Interviewer: The target is a putative quinol monooxygenase from an alphaproteobacterium, possibly one domain of it. Its sequence reads: MFAVTVTFQVDPSQITPFKAAMRINAQSTLTQEEGCRQFDVCTTPERPSEVFLYEIYDNEAAFKSHMTTSHFEAFGQATKGMVISKDVKLFSEVQR
The binder is a nanobody, and its starting sequence reads: QVQLQESGGGVVGPGGSLRLACAFSGRTDSILALAWFRQTPGEERDFVAAIFLATGFTSYGDFVEGRFTITRDNAKNTVNLQMNFLKPEDTADYYCAAREKNPRGYRYSYWGQGTQVTVSS

Co-folded model of the target and the binder:
């Protein structure tokens, strides 16, 4: 398995439309991509403009395929200009 | 476990319509989504459409281009695929699948036997 974590810091004025776009992206990924095992969208009231993703794929190739999908591209277009910062970490070893 | 049975496949002319049904039964409380996939011989399986059972969110493959509609009938425990404006390129075996939540994540763990759709040119 291959894990991906993403931390977004989002423009506070755009957090509501950002979360709506992210919900579509997560649900499209979970329905369309056989290679996606988990796609969690995590938030907390203490940090209302932070969005954390926990993603599990079959392997690194499945994650690379995720980045070529039309719903991944559509998310990028829909959220253009909303993201202050984005931190991505990749994990090639997942123990469960 | 979950049982899936497709029906409604057949032969139709270009521009025609078909309605596929997927009956699901068994232990369905762990099912996240029901989906349709299609496959032609020698090719990889293509995503067609899906519906999340809890929310009704629907998702379609790009090639659908608004021609197909997935719906759920809660009373009959079925998910239907209305296919309109069929093209020869839509000729394939169509499979119903269930995405299950399990301890290792979400998977398409249950598959029907398939139903053939043929669009003659």
């Amino acid at each position: 398995m291959f894990a991906v974590t993403v931390t977004f810091q989002v423009d506070p004025s755009q957090i509501t439309p950002f979360k709506a776009a992210m919900r579509i992206n997560a649900q499209s990924t979970l329905t369309q991509e056989e290679g996606c095992r988990q796609f969690d969208v995590c938030t907390t009231p203490e940090r209302p403009s932070e969005v954390f993703l926990y993603e599990i794929y079959d392997n690194e190739a499945a994650f690379k395929s995720h980045m070529t999908t039309s719903h991944f591209e559509a998310f990028g277009q829909a959220t253009k200009g909303m993201v202050i910062s984005k931190d991505v970490k990749l994990f090639s070893e997942v123990q469960r | 476990q979950v049982q899936l049975q497709e029906s409604g496949g057949g032969v139709v002319g270009p521009g025609g319509s078909l309605r596929l049904a997927c009956a699901f039964s068994g232990r369905t409380d762990s099912i996240l989504a029901l989906a349709w996939f299609r496959q032609t011989p020698g090719e990889e399986r293509d995503f067609v459409a899906a519906i999340f059972l809890a929310t009704g969110f629907t998702s379609y493959g790009d090639f659908v281009e608004g021609r197909f509609t997935i719906t759920r009938d809660n009373a009959k425990n079925t998910v239907n695929l209305q296919m309109n404006f069929l093209k020869p390129e839509d000729t394939a075996d169509y499979y119903c699948a269930a995405r299950e939540k399990n301890p290792r994540g979400y998977r398409y763990s249950y598959w029907g036997q398939g139903t053939q759709v043929t669009v003659s040119s």
How does this starting design sit on the target?

Designer: It leans on the target with CDR2, CDR3 and part of its framework. Everything here, poses and outcomes alike, is computed; nothing has been measured at the bench. Numbering simply counts along each chain.

The surface is mostly helix, running from the target's Arg23 to Gln32, followed by a loop with Glu33, Glu34 and Cys36, then Arg37 on a strand. In the framework, the binder's Arg45 forms a salt bridge with Glu34, Phe37 and Trp111 rest against that same residue, and Phe47 covers Thr31 and Gln32. From CDR2, Phe52 and Phe57 reach Gln27. CDR3 adds Arg99, Tyr106 and Tyr108, all close to the helix end and the loop.

Interviewer: The first design combines S59D, P103V and Y108D. What do the old residues do?

Designer: Ser59, in CDR2, hydrogen-bonds to the target's Thr31. In CDR3, Pro103 only grazes Arg96, while the side chain of Tyr108 hydrogen-bonds to the backbone of Thr31. With all three substitutions, predicted binding is greatly reduced, and the reference stays. The model no longer settles on a trustworthy pose, so there are no new contacts to read. Two added negative charges near a surface that includes Glu33 and Glu34 may hurt, but the three changes can't be separated.

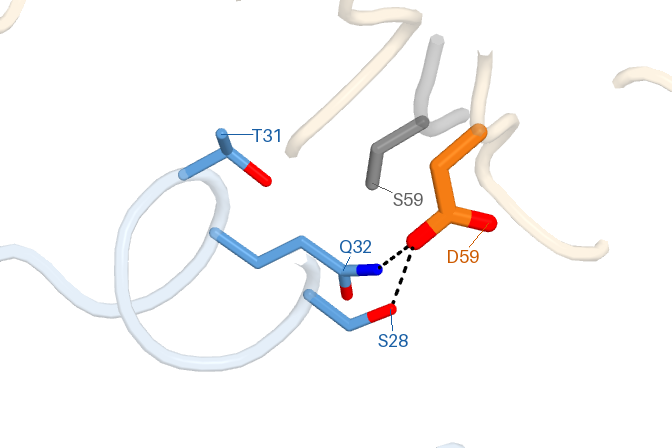
S59D in close-up, with the old side chain gray, the new one orange, and the target's Ser28, Thr31 and Gln32 blue. Each close-up shows one of several predicted models, with close polar atoms joined by dashes; only those that persist from model to model count as bonds in the text.

Interviewer: Then Y108L, alone. What is at stake?

Designer: That same side-chain hydrogen bond to the backbone of Thr31. Leucine is greasy and can't form it. The modelled interface deteriorates badly, and the reference is kept. No reliable placement comes back, but the lost polar group is a likely reason.

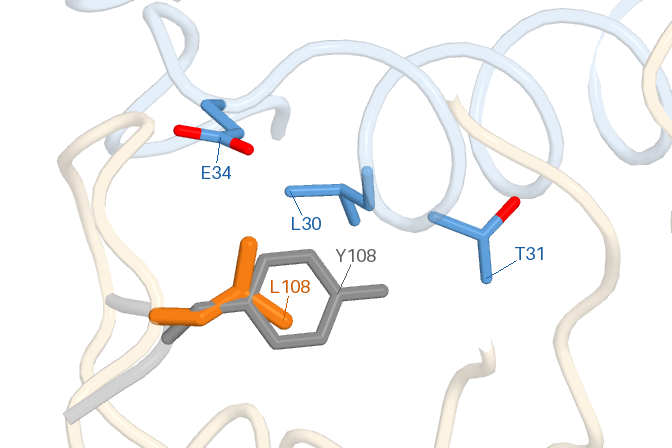
Y108L laid onto the earlier design's pose, near the target's Leu30, Thr31 and Glu34.

Interviewer: The next design carries F52L, G105P and Y108M. Where do these sit?

Designer: Phe52, in CDR2, lies against the target's Gln27 and Thr31. Gly105, in CDR3, comes only lightly near Arg37, Gln38 and Arg96, and Tyr108 holds the Thr31 backbone. Taken together, the substitutions leave predicted binding much reduced, so the reference doesn't change. The pose is again uncertain. Methionine, like leucine, lacks tyrosine's hydroxyl, which may contribute; the shares of F52L and G105P remain unknown.

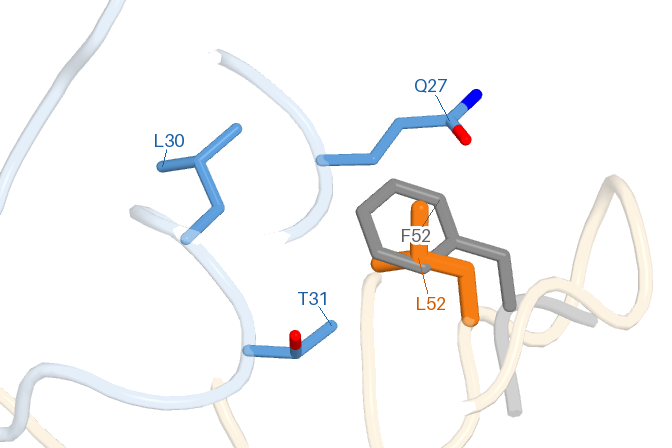
F52L in close-up, with the target's Gln27, Leu30 and Thr31.

Interviewer: Now S59G, R99Y and Y106Q, again on the starting design.

Designer: Ser59 has its hydrogen bond to Thr31. Arg99, in CDR3, does more: its side chain hydrogen-bonds to the backbone of Leu30, Glu33 and Cys36 and also lies against Leu30. Tyr106 touches Leu30 and Arg37, and pairs backbone to backbone with Arg37. Replacing all three costs a great deal in the predictions, and the reference stands. The model offers no dependable new contacts. Losing the positive charge of Arg99 beside two glutamates is a plausible part of it, though nothing here isolates that.

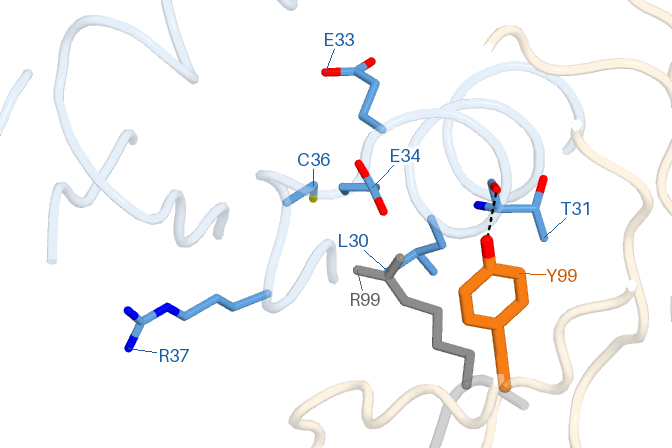
R99Y in close-up, with the target's Leu30, Thr31, Glu33, Glu34, Cys36 and Arg37.

Interviewer: What about F57W, Y106W and R107Q?

Designer: Phe57, in CDR2, rests on Gln27. Tyr106 has the Leu30 and Arg37 contacts just described, and Arg107 sits close to the target's Arg37, positive beside positive. One might expect removing that repulsion to help. Even so, the modelled interface deteriorates sharply, and the design is set aside. With no confident placement, a fair guess is that the larger tryptophans fit poorly, but the blame can't be divided.

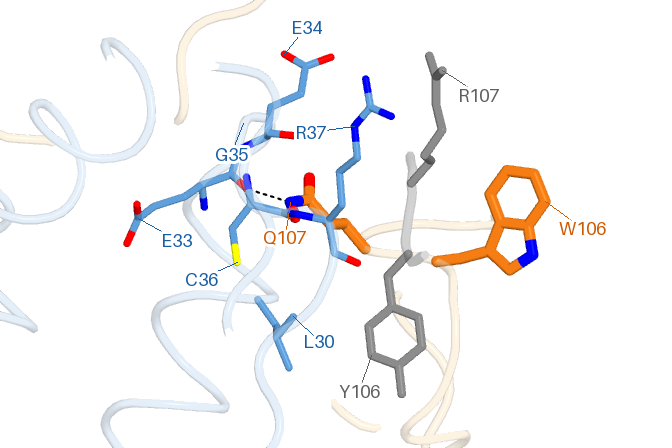
Y106W and R107Q in close-up, with the target's Leu30, Glu33, Glu34, Gly35, Cys36 and Arg37.

Interviewer: Position 108 returns with Y108V by itself. Does a smaller greasy residue fare differently from leucine?

Designer: The question is again whether the Thr31 backbone contact can be spared. Apparently not: predicted binding is reduced by a large margin, and the reference remains. Valine has neither the ring nor the polar group of tyrosine, which fits the leucine result, although the model gives no clear pose to confirm it.

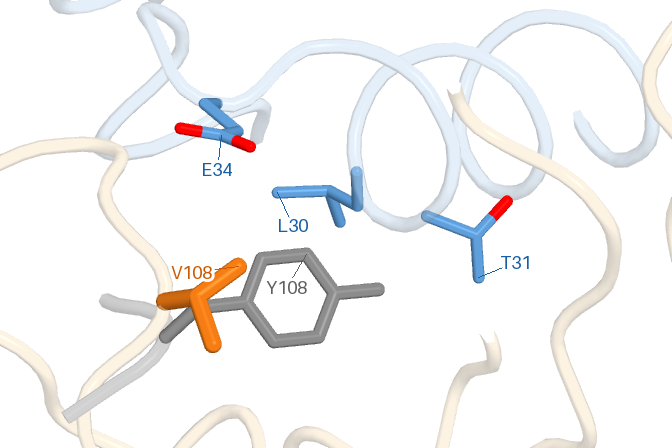
Y108V laid onto the earlier design's pose, near the target's Leu30, Thr31 and Glu34.

Interviewer: Y106F is a gentler substitution, taking away only a hydroxyl. What does it put at risk?

Designer: On paper, little. Tyr106 touches Leu30 and Arg37 through its side chain, and its hydrogen bonding with Arg37 runs through the backbone, which phenylalanine also has. Yet predicted binding is plainly reduced, if less severely than in the earlier designs, and the reference holds. The pose becomes unreliable, and the listed contacts don't explain why.

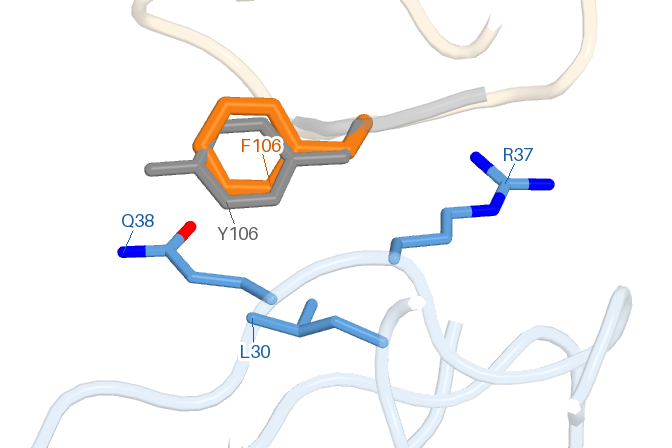
Y106F in close-up, with the target's Leu30, Arg37 and Gln38.

Interviewer: Next comes G105L, a single substitution at a residue that hardly makes contact.

Designer: Gly105 merely skims Arg37, Gln38 and Arg96. Adding a leucine side chain there makes the modelled interface deteriorate heavily, so glycine stays in the reference. No trustworthy contacts emerge. The likely reason is size: a spot this close to the target may have no room for a bulky side chain.

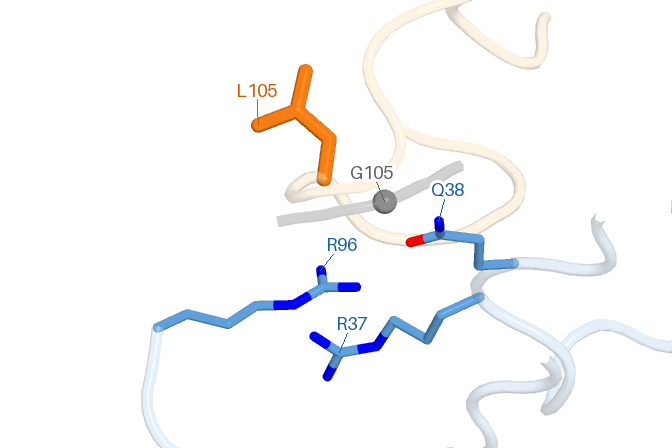
G105L laid onto the earlier design's pose, near the target's Arg37, Gln38 and Arg96.

Interviewer: And Y108D alone, which we've seen only in company?

Designer: Now it is isolated, with the same Thr31 backbone hydrogen bond to lose. Predicted binding is again greatly reduced, and the reference is unchanged. Aspartate is polar, so polarity alone doesn't seem to be enough here; it lacks the ring and brings a negative charge near Glu34. That is inference, since the model has no firm pose.

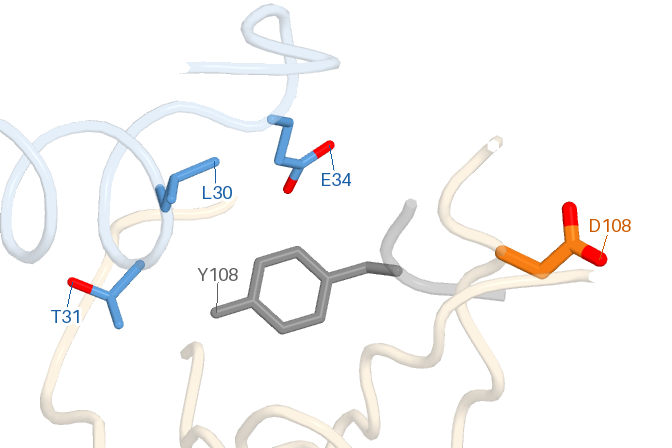
Y108D laid onto the earlier design's pose, near the target's Leu30, Thr31 and Glu34.

Interviewer: Then R104G, G105I and Y106F, three neighbours in CDR3.

Designer: Arg104 hydrogen-bonds through its backbone to the target's Arg96. Gly105 grazes the strand, and Tyr106 lines up with Arg37. The joint result is a large predicted loss, and the reference carries on. Y106F is already unfavourable alone, and isoleucine adds bulk at 105 as leucine does, so both may contribute. What R104G does can't be told, and there is no dependable pose to consult.

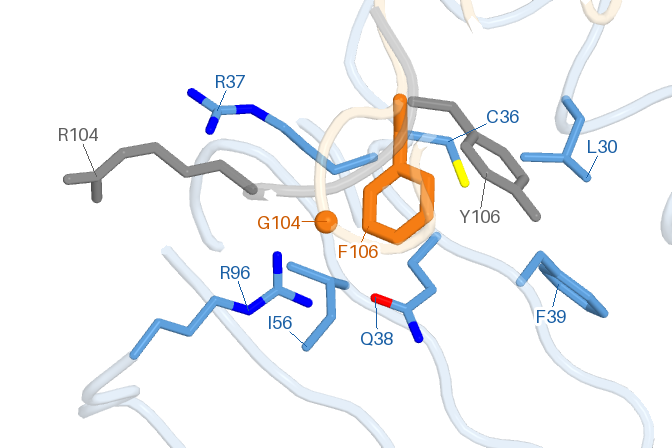
Y106F and R104G laid onto the earlier design's pose, near the target's Leu30, Cys36, Arg37, Gln38, Phe39, Ile56 and Arg96.

Interviewer: R99K swaps one positive residue for another. What does Arg99 have to lose?

Designer: Its side-chain hydrogen bonds to the backbone of Leu30, Glu33 and Cys36, plus contact with Leu30. Here the modelled interface improves by a large margin, and R99K becomes the reference. Lys99 keeps every one of those contacts. Elsewhere, the backbone of Pro103 gains a hydrogen bond to Arg96, and Tyr108 now rests against Glu34. Keeping the positive charge near the glutamates makes sense, but the contacts at 99 don't show why lysine should beat arginine.

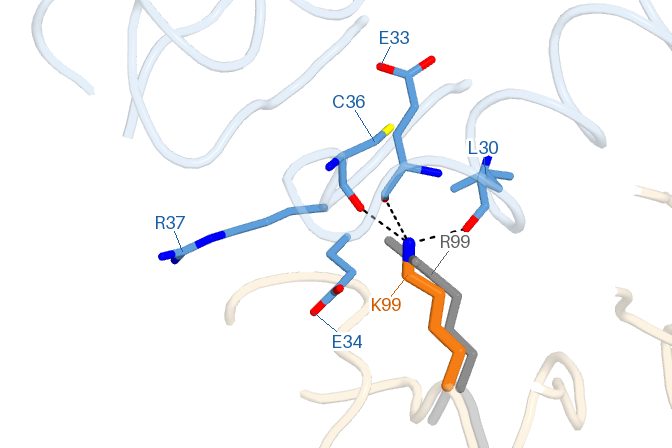
R99K in close-up, with the target's Leu30, Glu33, Glu34, Cys36 and Arg37.

Interviewer: On that new reference come F52K, S59N and K99L.

Designer: Phe52 covers Gln27 and Thr31, Ser59 hydrogen-bonds to Thr31, and Lys99 holds the three backbone positions. Predicted binding is greatly reduced with all three replaced, and the lysine reference stays. Leucine can't form Lys99's hydrogen bonds, which probably matters. F52K and S59N may matter too, and without a settled pose they can't be judged.

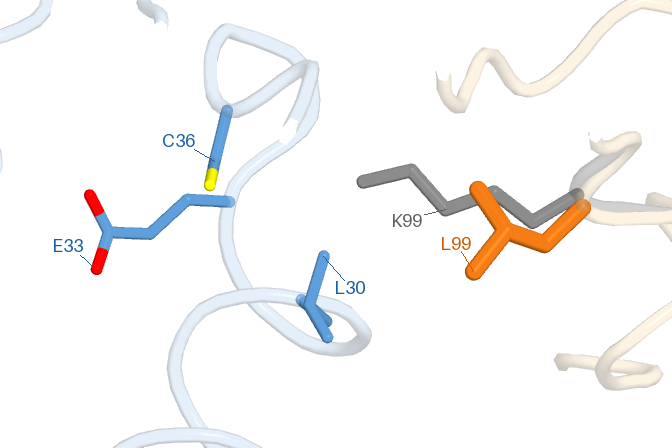
K99L laid onto the earlier design's pose, near the target's Leu30, Glu33 and Cys36.

Interviewer: Now to CDR1, with L32F.

Designer: Leu32 lies against the target's Leu30, greasy on greasy, and phenylalanine could do likewise. The modelled interface nonetheless deteriorates strongly, and Leu32 is retained. This time the contacts are readable: Phe32 still meets Leu30, while Tyr108 no longer rests on Thr31. That one loss hardly accounts for so large a drop, so the cause stays open.

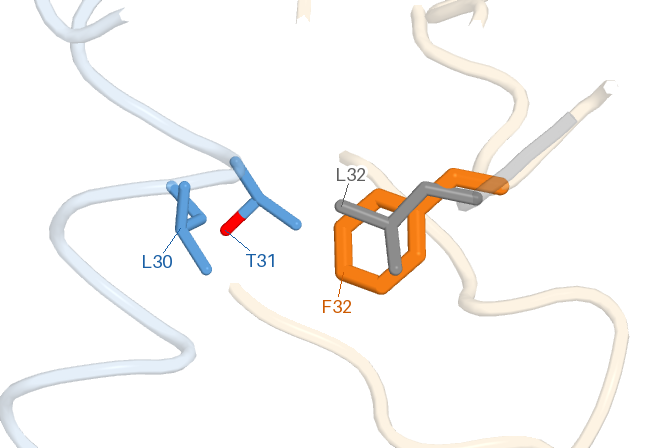
L32F in close-up, with the target's Leu30 and Thr31.

Interviewer: The next design brings T55D, R104Y and R107K together.

Designer: Thr55, in CDR2, has no steady contact with the target. Arg104 and Arg107 both sit near the target's Arg37, like charge facing like. With the three substitutions, predicted binding is plainly improved, and all three enter the reference. Asp55 forms a salt bridge with Arg23 and a hydrogen bond to Gln27. Tyr104 brushes Met1, Arg37 and Arg96, Lys107 has no steady contact, and Lys99 no longer touches Leu30. Opposite charges at Asp55 and Arg23 offer a sensible reason, but the gain belongs to the set.

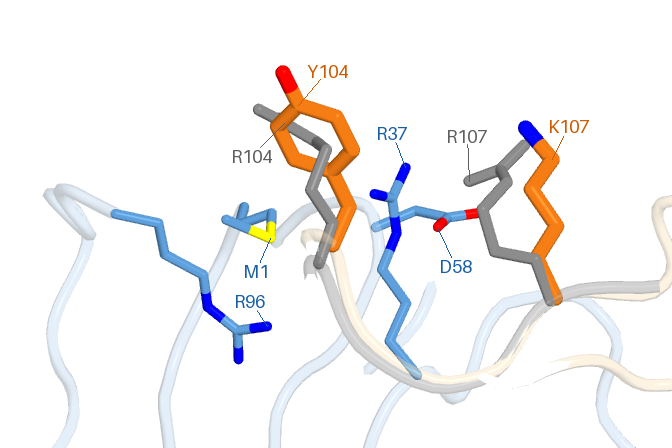
R104Y and R107K in close-up, with the target's Met1, Arg37, Asp58 and Arg96.

Interviewer: F52I comes next, alone. What does the phenylalanine cover at this stage?

Designer: Gln27, Leu30 and Thr31. Isoleucine is smaller but still greasy. Predicted binding is plainly improved again, and F52I joins the reference. Ile52 keeps Gln27 and Thr31 and gives up Leu30. Perhaps a more compact side chain fits better here, though the contact list, which only shrinks, doesn't prove it.

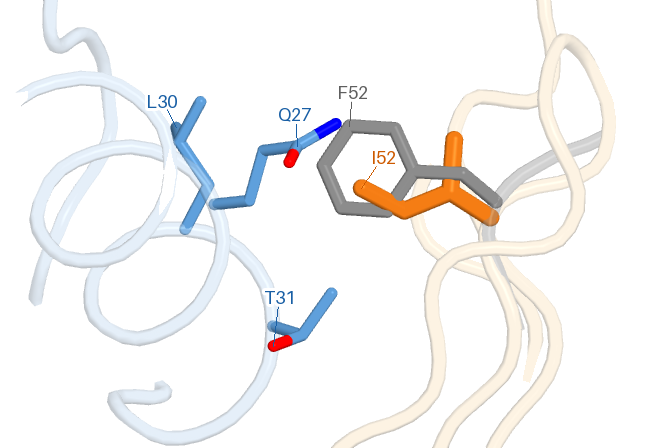
F52I in close-up, with the target's Gln27, Leu30 and Thr31.

Interviewer: L32F is tried again, on this changed reference. Does the background matter?

Designer: Leu32 still touches Leu30, so the local question is the same. The answer isn't: predicted binding is essentially unchanged, and the reference keeps leucine. Phe32 meets Leu30, Tyr106 gains contact with Leu30 as well, and Pro103 loses its backbone hydrogen bond to Arg96. A gain and a loss may roughly cancel. Why the earlier background suffers so much more isn't clear from the contacts.

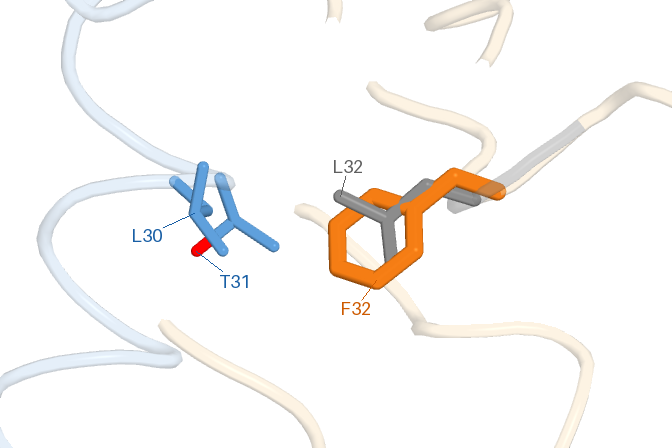
L32F on the later reference, in close-up with the target's Leu30 and Thr31.

Interviewer: S59F, K99H and Y104I arrive together. What do they replace?

Designer: Ser59 hydrogen-bonds to Thr31 and touches Gln32. Lys99 holds the backbone of Leu30, Glu33 and Cys36. Tyr104 now lies against Met1, with its backbone hydrogen-bonded to Arg96. The modelled interface deteriorates greatly, leaving the reference as it is. Phenylalanine gives up serine's small, polar character, and histidine is shorter than lysine and often uncharged; either could hurt. The pose is too uncertain to say which does.

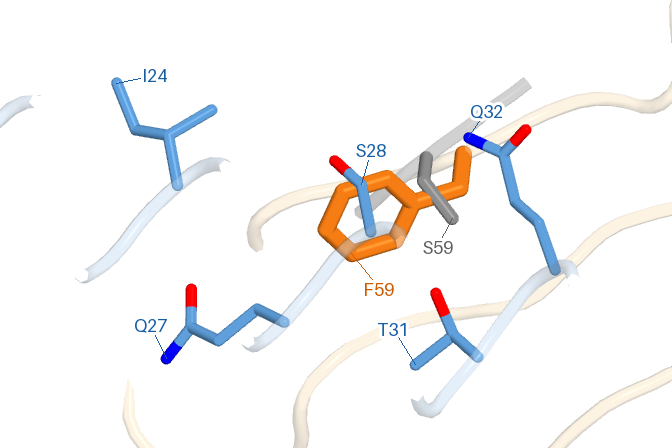
S59F in close-up, with the target's Ile24, Gln27, Ser28, Thr31 and Gln32.

Interviewer: And Y104N, by itself?

Designer: It puts at risk the contact with Met1 and the backbone hydrogen bond to Arg96. Predicted binding stays about level, and the reference keeps tyrosine. Asn104 only skims Met1, Arg37 and Arg96. Since both steadier contacts disappear at no clear cost, they probably contribute little.

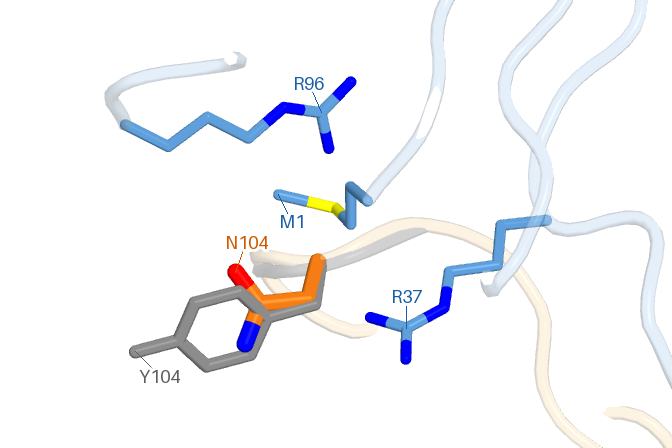
Y104N in close-up, with the target's Met1, Arg37 and Arg96.

Interviewer: Which design stands at the end?

Designer: The reference after F52I. It differs from the start by F52I, T55D, R99K, R104Y and R107K, and its predicted binding is far better than the starting design's, with a confident modelled interface.
Its sequence reads: QVQLQESGGGVVGPGGSLRLACAFSGRTDSILALAWFRQTPGEERDFVAAIILADGFTSYGDFVEGRFTITRDNAKNTVNLQMNFLKPEDTADYYCAAKEKNPYGYKYSYWGQGTQVTVSS

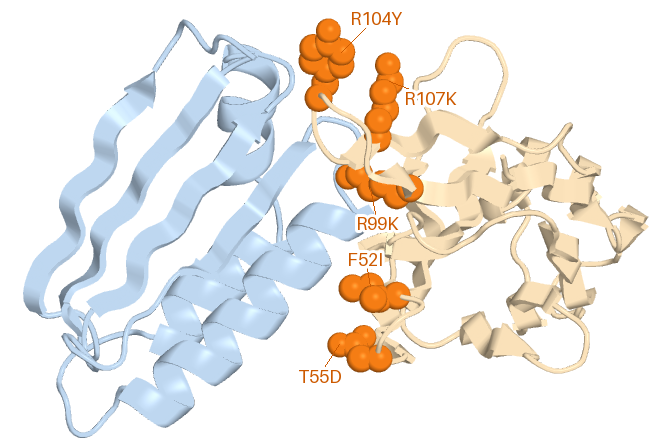
The whole final complex, target pale blue and binder pale orange, with the side chains that differ from the start as orange spheres.

Interviewer: So what does this target want from a binder?

Designer: The predictions favor, above all, tyrosine at 108. Leucine, valine and aspartate each fail there alone, so the position seems to need an aromatic ring and a polar group together, against Thr31 and Glu34. At 99 they favor a long, positive side chain reaching the backbone of Leu30, Glu33 and Cys36, with lysine well ahead of arginine. Tyrosine, leucine and histidine appear there only in losing combinations, so the case against them is weaker.

Keep Gly105 bare: leucine alone is costly, and proline and isoleucine do poorly in company. Keep Tyr106 too, since even phenylalanine is worse, for reasons the contacts don't reveal.

In CDR2, a compact greasy residue suits position 52, where isoleucine beats phenylalanine; leucine and lysine are never tested alone. Aspartate at 55 can pair with Arg23, though its benefit isn't isolated. Small, polar Ser59 looks worth keeping, but its replacements always come with other changes.

Position 104 is tolerant, at least between tyrosine and asparagine. Leucine at 32 is the safer choice, because phenylalanine's effect depends on the background. The framework residues Phe37, Arg45, Phe47 and Trp111 hold their contacts with Thr31, Gln32 and Glu34 from start to finish; they are never varied, so their importance is presumed.

What to avoid, then, is bulk at 105, loss of the ring or its polar group at 108, and, more tentatively, loss of the positive charge at 99.